Mutating a helical minibinder against an Rrf2 family regulator

A tyrosine flanked by glycines on one helix is the most distinctive residue of this site on the target, a bacterial Rrf2 family transcriptional regulator. From its ring, a strip rich in leucine and methionine runs along the surface. All structures and binding outcomes here came from computation, and none was measured.

Target sequence: MTGEFAIAVHAIVYLNHKRSYLSSEELAKNICTNPARVRMVMSKLKRSGIILTREGAAGGYAVRENVSDLSLREVAEAVGAAFVGSAWRPGDSDMECLVASGMADVMDGLYAKMDGLCRGYLSGVYVRDVENAIFNTETNV

Starting binder, 74 residues: GPSEEERERLRAQAAHFREMRDELSRFMDELIAASRRLGGEAGEENAREAQEMKDEFASVMDRFAELFERRARQ

The binder began with two helices laid along that strip. Its Leu31, Ala34 and Leu38 gathered around the target's tyrosine, Tyr121, while its Phe64 and Phe68 met target Met103 at the other end. Each design was a mutation of the current lead, meaning the best binder up to that point, and was compared with it.

The mutation p.His16Asn was predicted to diminish binding sharply. In helix 1 of the binder, His16 had only grazed target Trp88, yet with the smaller asparagine the binder could not be placed reliably. So light a contact did not explain so large a loss.

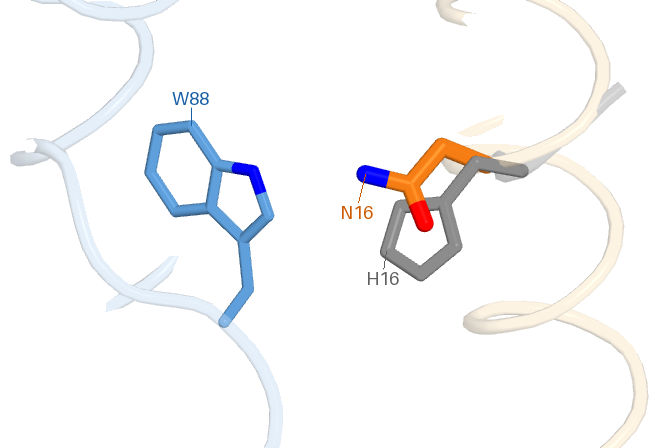
The p.His16Asn variant laid onto the earlier pose near Trp88, with the old side chain gray, the new one orange and target residues blue. Each close-up shows one of several predicted models, with close polar atoms joined by dashes; some don't hold up in repeat predictions, and the text doesn't count them.

At the same position, p.His16Glu ranked far lower than the current lead, and its docking was also uncertain. Since neither an amide nor an acid could stand in, the histidine ring itself may have mattered.

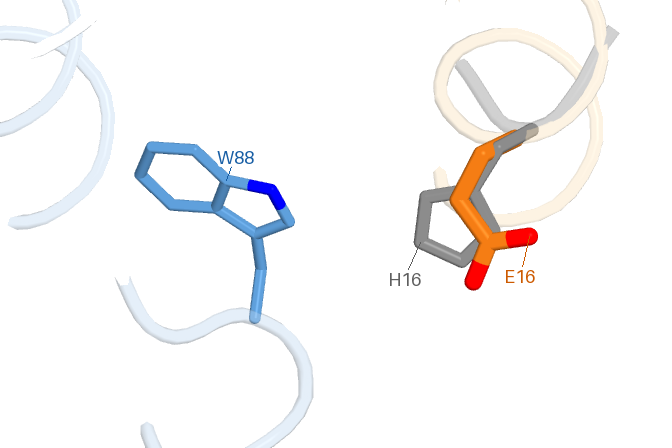
The p.His16Glu variant laid onto the earlier pose beside target Trp88.

With p.Arg9Val, predicted affinity was essentially unchanged. Arg9, early in helix 1, had formed a salt bridge with target Asp94, whereas valine made no lasting contact. That outlying charge pair appeared dispensable, but with nothing gained, the starting binder remained the current lead.

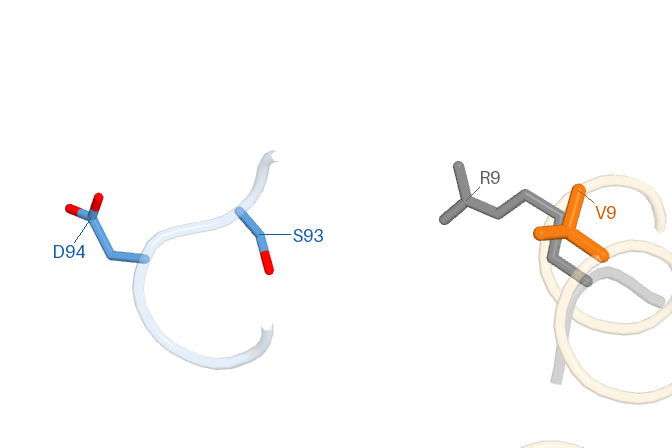
The p.Arg9Val mutation with target Ser93 and Asp94.

In helix 2, p.Met53Ile was predicted to boost binding. Methionine had rested against target Leu110, Lys113, Met114 and Leu117. Isoleucine gave up Leu110 and kept the others, while binder Val60 picked up target Val106. A stiffer, branched side chain may have filled this hydrophobic patch with less freedom of motion to lose. This design became the current lead.

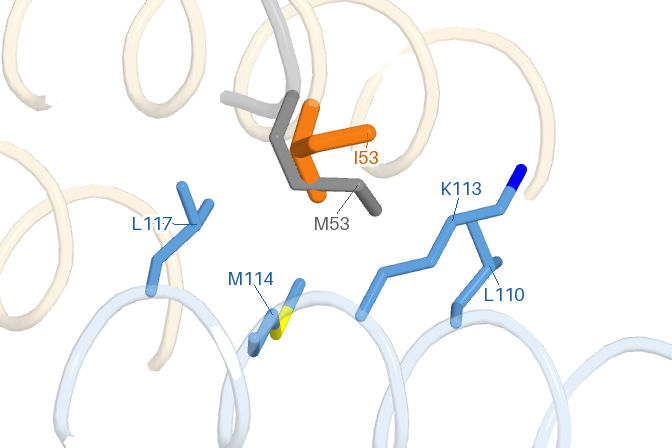
The p.Met53Ile mutation among target Leu110, Lys113, Met114 and Leu117.

Near the end of helix 1, p.Leu38Ile was expected to hurt badly. Leucine had lain against target Tyr121 and Gly124, and its isomer yielded no convincing complex. The two are similarly hydrophobic, which pointed to shape: branching next to the backbone may have fitted poorly beside the tyrosine.

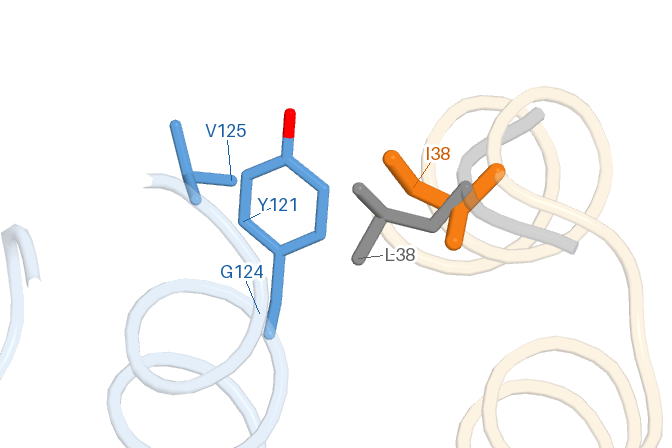
The p.Leu38Ile variant laid onto the earlier pose, with target Tyr121, Gly124 and Val125.

Predicted affinity was much lower for p.Asn46His. From helix 2, Asn46 had hydrogen-bonded to the backbone of target Leu117 and sat against Gly120. Histidine kept the bond but leaned on Leu117 and Tyr121 instead, and binder Leu38 lost target Gly124. The ring was perhaps too bulky for the close approach that a glycine allows.

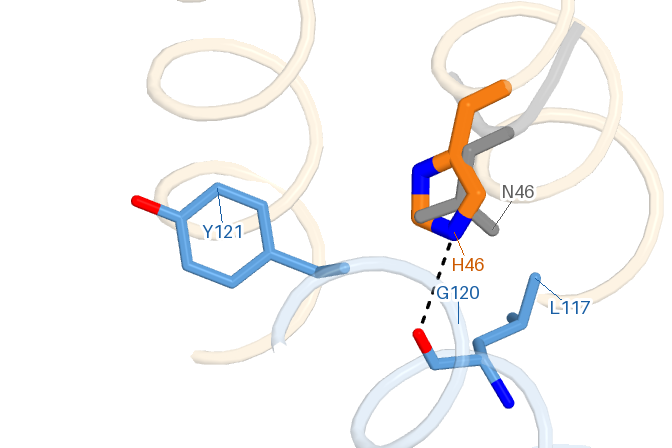
The p.Asn46His mutation with target Leu117, Gly120 and Tyr121.

The design carrying p.Ser35Gly ranked far lower. Ser35 in helix 1 had just brushed target Tyr121, and with glycine the binding mode was unresolved. Glycine tends to loosen helices, so it might have unsettled the turn between binder Leu31 and Leu38.

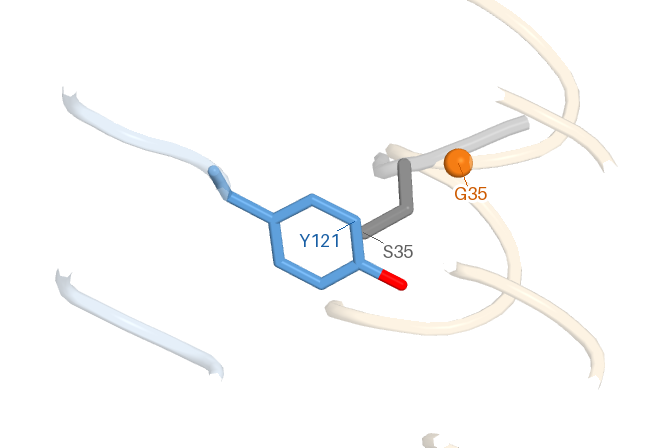
The p.Ser35Gly mutation beside target Tyr121.

In helix 2, p.Glu56Asn was predicted to be harmful. Glutamate had made a salt bridge with target Lys113 and pressed against Leu110. The shorter, neutral asparagine lost the bridge and hardly reached Leu110.

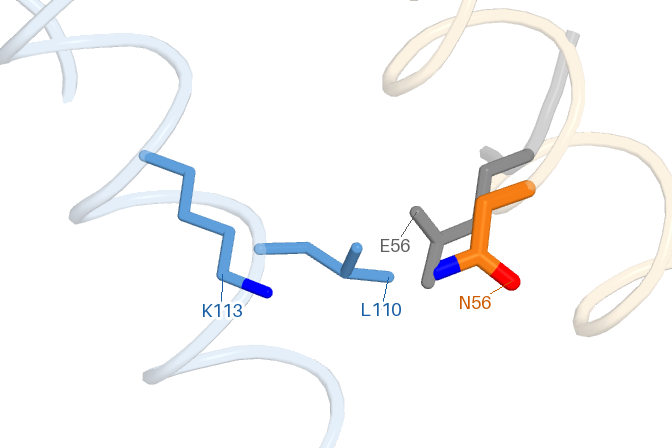
The p.Glu56Asn mutation with target Leu110 and Lys113.

Late in the same helix, p.Arg71Ile was predicted to diminish binding greatly. Arg71 had no persistent partner on the target, yet the isoleucine variant could not be docked with confidence. The contacts offered no explanation.

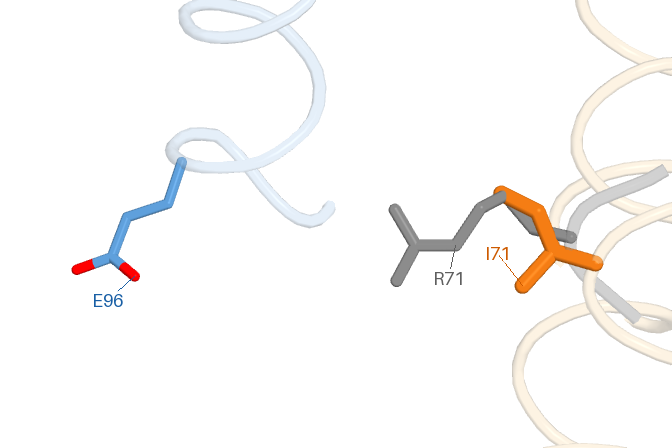
The p.Arg71Ile mutation with target Glu96.

The mutation p.Glu56Ile was predicted to be harmless, though no improvement, and was not kept. Like asparagine, isoleucine lost the bridge to target Lys113 and only skimmed Leu110, so the missing bridge alone could not account for the asparagine result. Asparagine's weaker tendency to form a helix was one possible difference.

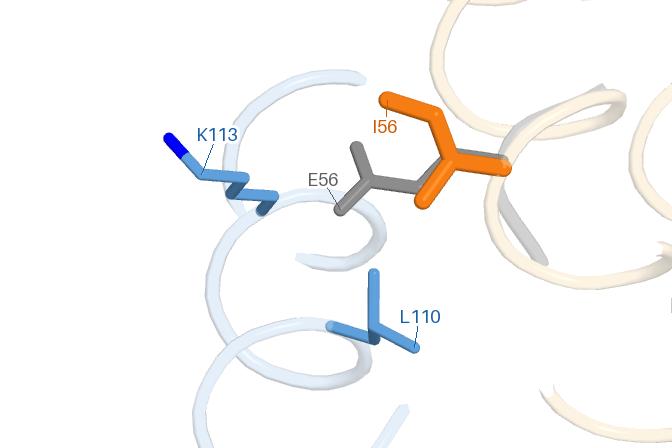
The p.Glu56Ile mutation with target Leu110 and Lys113.

With p.Arg71Lys, the design ranked about level with the current lead, which stayed in place. Lysine made glancing contact with target Cys97, where arginine had held nothing steadily. Taken with the isoleucine result, this suggested that the position preferred a positive charge, or at least a long polar side chain.

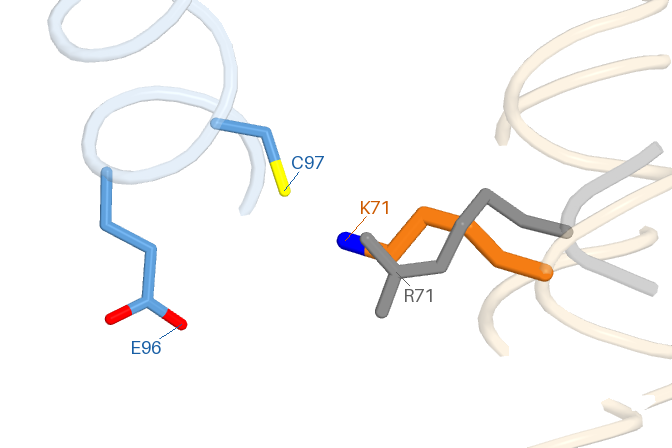
The p.Arg71Lys mutation with target Glu96 and Cys97.

Back in helix 1, p.Leu38Glu was predicted to be very harmful. Leucine's fit against target Tyr121 and Gly124 gave way to a complex with no dependable arrangement. A carboxylate would probably have been costly to strip of water at this nonpolar spot.

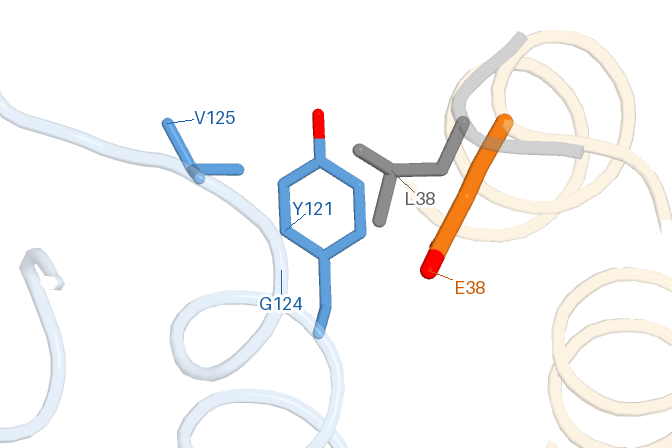
The p.Leu38Glu mutation with target Tyr121, Gly124 and Val125.

For p.Asn46Met, predicted affinity was far lower. The binder's placement became doubtful, and methionine's side chain could not have replaced asparagine's hydrogen bond to the backbone of target Leu117. Histidine had kept that bond and still fared poorly, so the position seemed to need compactness as well as polarity.

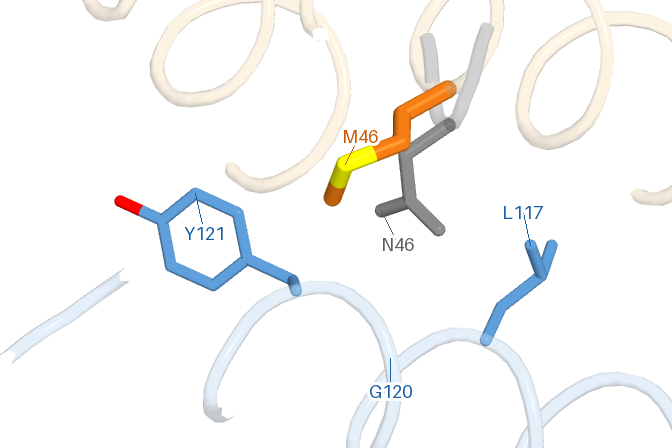
The p.Asn46Met mutation with target Leu117, Gly120 and Tyr121.

The mutation p.Ser35Arg was expected to hurt severely. Serine had sat at the edge of target Tyr121, and arginine left no trustworthy model of the complex. Arginine suits helices, so helix stability could not explain both this and the glycine result. A small side chain may simply have fitted best, although serine's faint contact did not establish that.

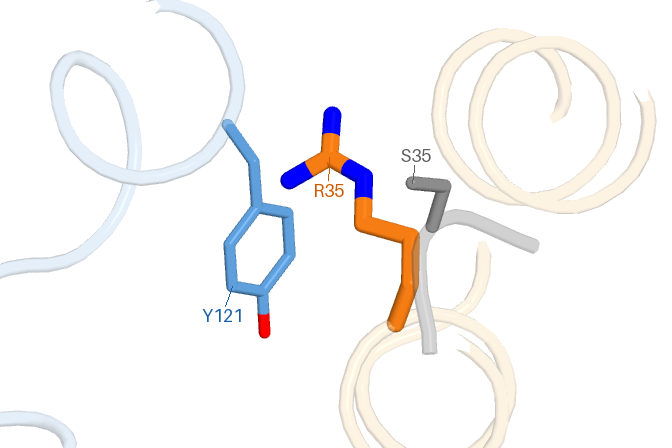
The p.Ser35Arg mutation beside target Tyr121.

The p.Leu38Arg design ranked much lower. Arginine still lay against target Tyr121 and added a hydrogen bond to its backbone, but gave up Gly124. Elsewhere, binder Phe17 lost target Trp88, binder Leu24 lost target Met114, and binder Asn46 lost its bond to target Leu117. Accommodating the long side chain apparently disturbed the whole interface.

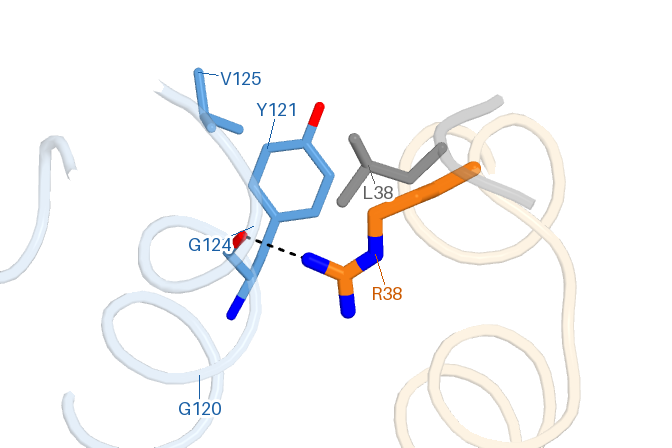
The p.Leu38Arg mutation with target Gly120, Tyr121, Gly124 and Val125.

Early in helix 2, p.Gly43Gln was expected to help. Glycine had made no stable contact, whereas glutamine hydrogen-bonded to the backbone of target Gly120 and Tyr121, and binder Asn46 gained packing against target Leu117. The target's glycines probably left its backbone accessible to an amide with enough reach. This design became the current lead, carrying Gln43 along with Ile53.

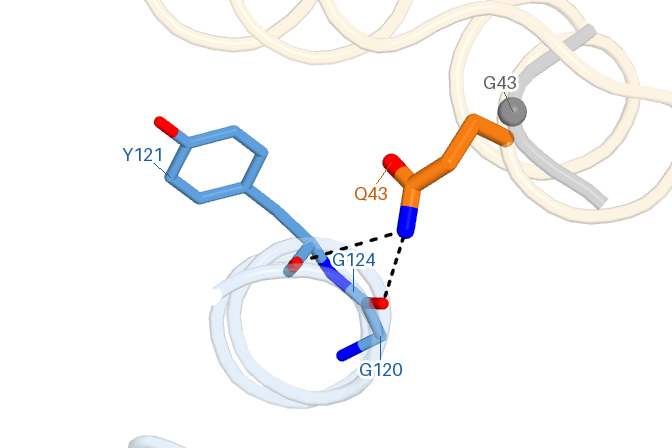
The p.Gly43Gln mutation with target Gly120, Tyr121 and Gly124.

Midway along helix 1, p.Leu24Lys gave higher predicted affinity. In the current lead, leucine had touched target Trp88 and Met114. Lysine kept Met114 and traded Trp88 for Tyr111, which binder Phe57 now also reached. No salt bridge appeared, so the benefit may have come from lysine's long hydrocarbon stem lying along the tyrosine. The mutation was carried forward.

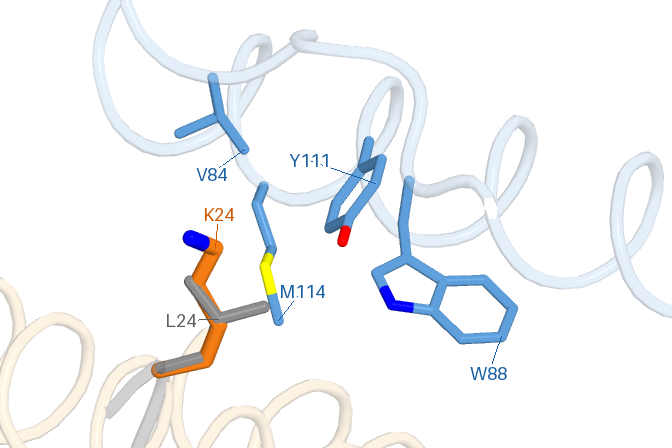
The p.Leu24Lys mutation among target Val84, Trp88, Tyr111 and Met114.

One turn along, p.Phe27Leu left predicted affinity about the same and was not adopted. Phenylalanine had covered target Val84 and Cys118, while leucine scarcely met Val84. Binder Lys24 gained contact with Val84, perhaps compensating, and binder Phe17 shifted from target Trp88 to Leu98.

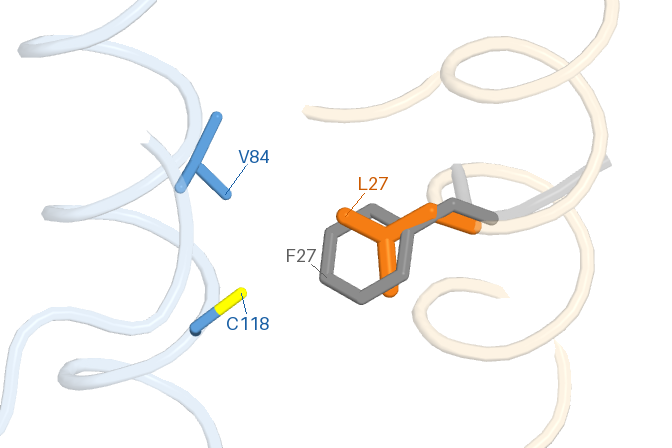
The p.Phe27Leu mutation with target Val84 and Cys118.

The mutation p.Phe17Trp was expected neither to help nor to hurt, and the current lead stood. Phenylalanine in helix 1 had rested on target Trp88, and the larger tryptophan met Leu98, Met103 and Met107 instead. Exchanging one hydrophobic patch for another seemed an even trade.

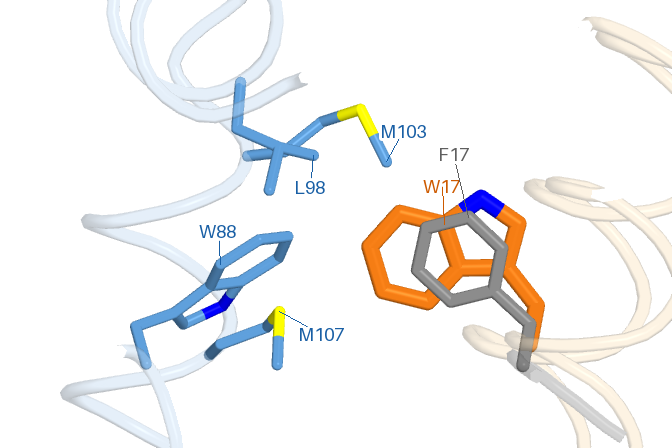
The p.Phe17Trp mutation among target Trp88, Leu98, Met103 and Met107.

The best design overall was p.Leu24Lys/p.Gly43Gln/p.Met53Ile. It ranked far higher than the starting binder, and its interface was modelled with confidence.

Final sequence: GPSEEERERLRAQAAHFREMRDEKSRFMDELIAASRRLGGEAQEENAREAQEIKDEFASVMDRFAELFERRARQ

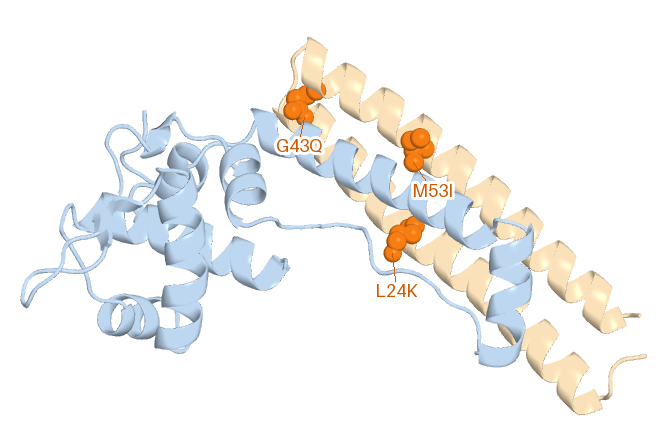
The whole final complex, with the target pale blue, the binder pale orange and the side chains of Lys24, Gln43 and Ile53 as orange spheres.

The predictions favored a continuous hydrophobic face along the target's strip. Binder Met20, Met61, Phe64 and Phe68 covered the region of target Leu98, Met103 and Met107, while binder Met28, Leu31, Ile53, Phe57 and Val60 covered the stretch from target Leu110 to Cys118. Of these, only position 53 was varied, and isoleucine was preferred to methionine. At binder position 24, a lysine reaching target Tyr111 outranked leucine. Position 17 accepted either aromatic residue tried, and position 27 either phenylalanine or leucine.

Around target Tyr121, the predictions were strict. They favored a binder with leucine at 38, serine at 35, and the amides of Gln43 and Asn46 bonding to the target's backbone. The changes to avoid there were charge or branching beside the backbone at 38, larger residues at 46, and glycine or arginine at 35. Elsewhere, the salt bridges from binder positions 9 and 56 appeared optional, although asparagine at 56 was disfavored. The predictions also favored keeping His16 and a basic residue at 71 in the binder, even though neither made much contact with the target.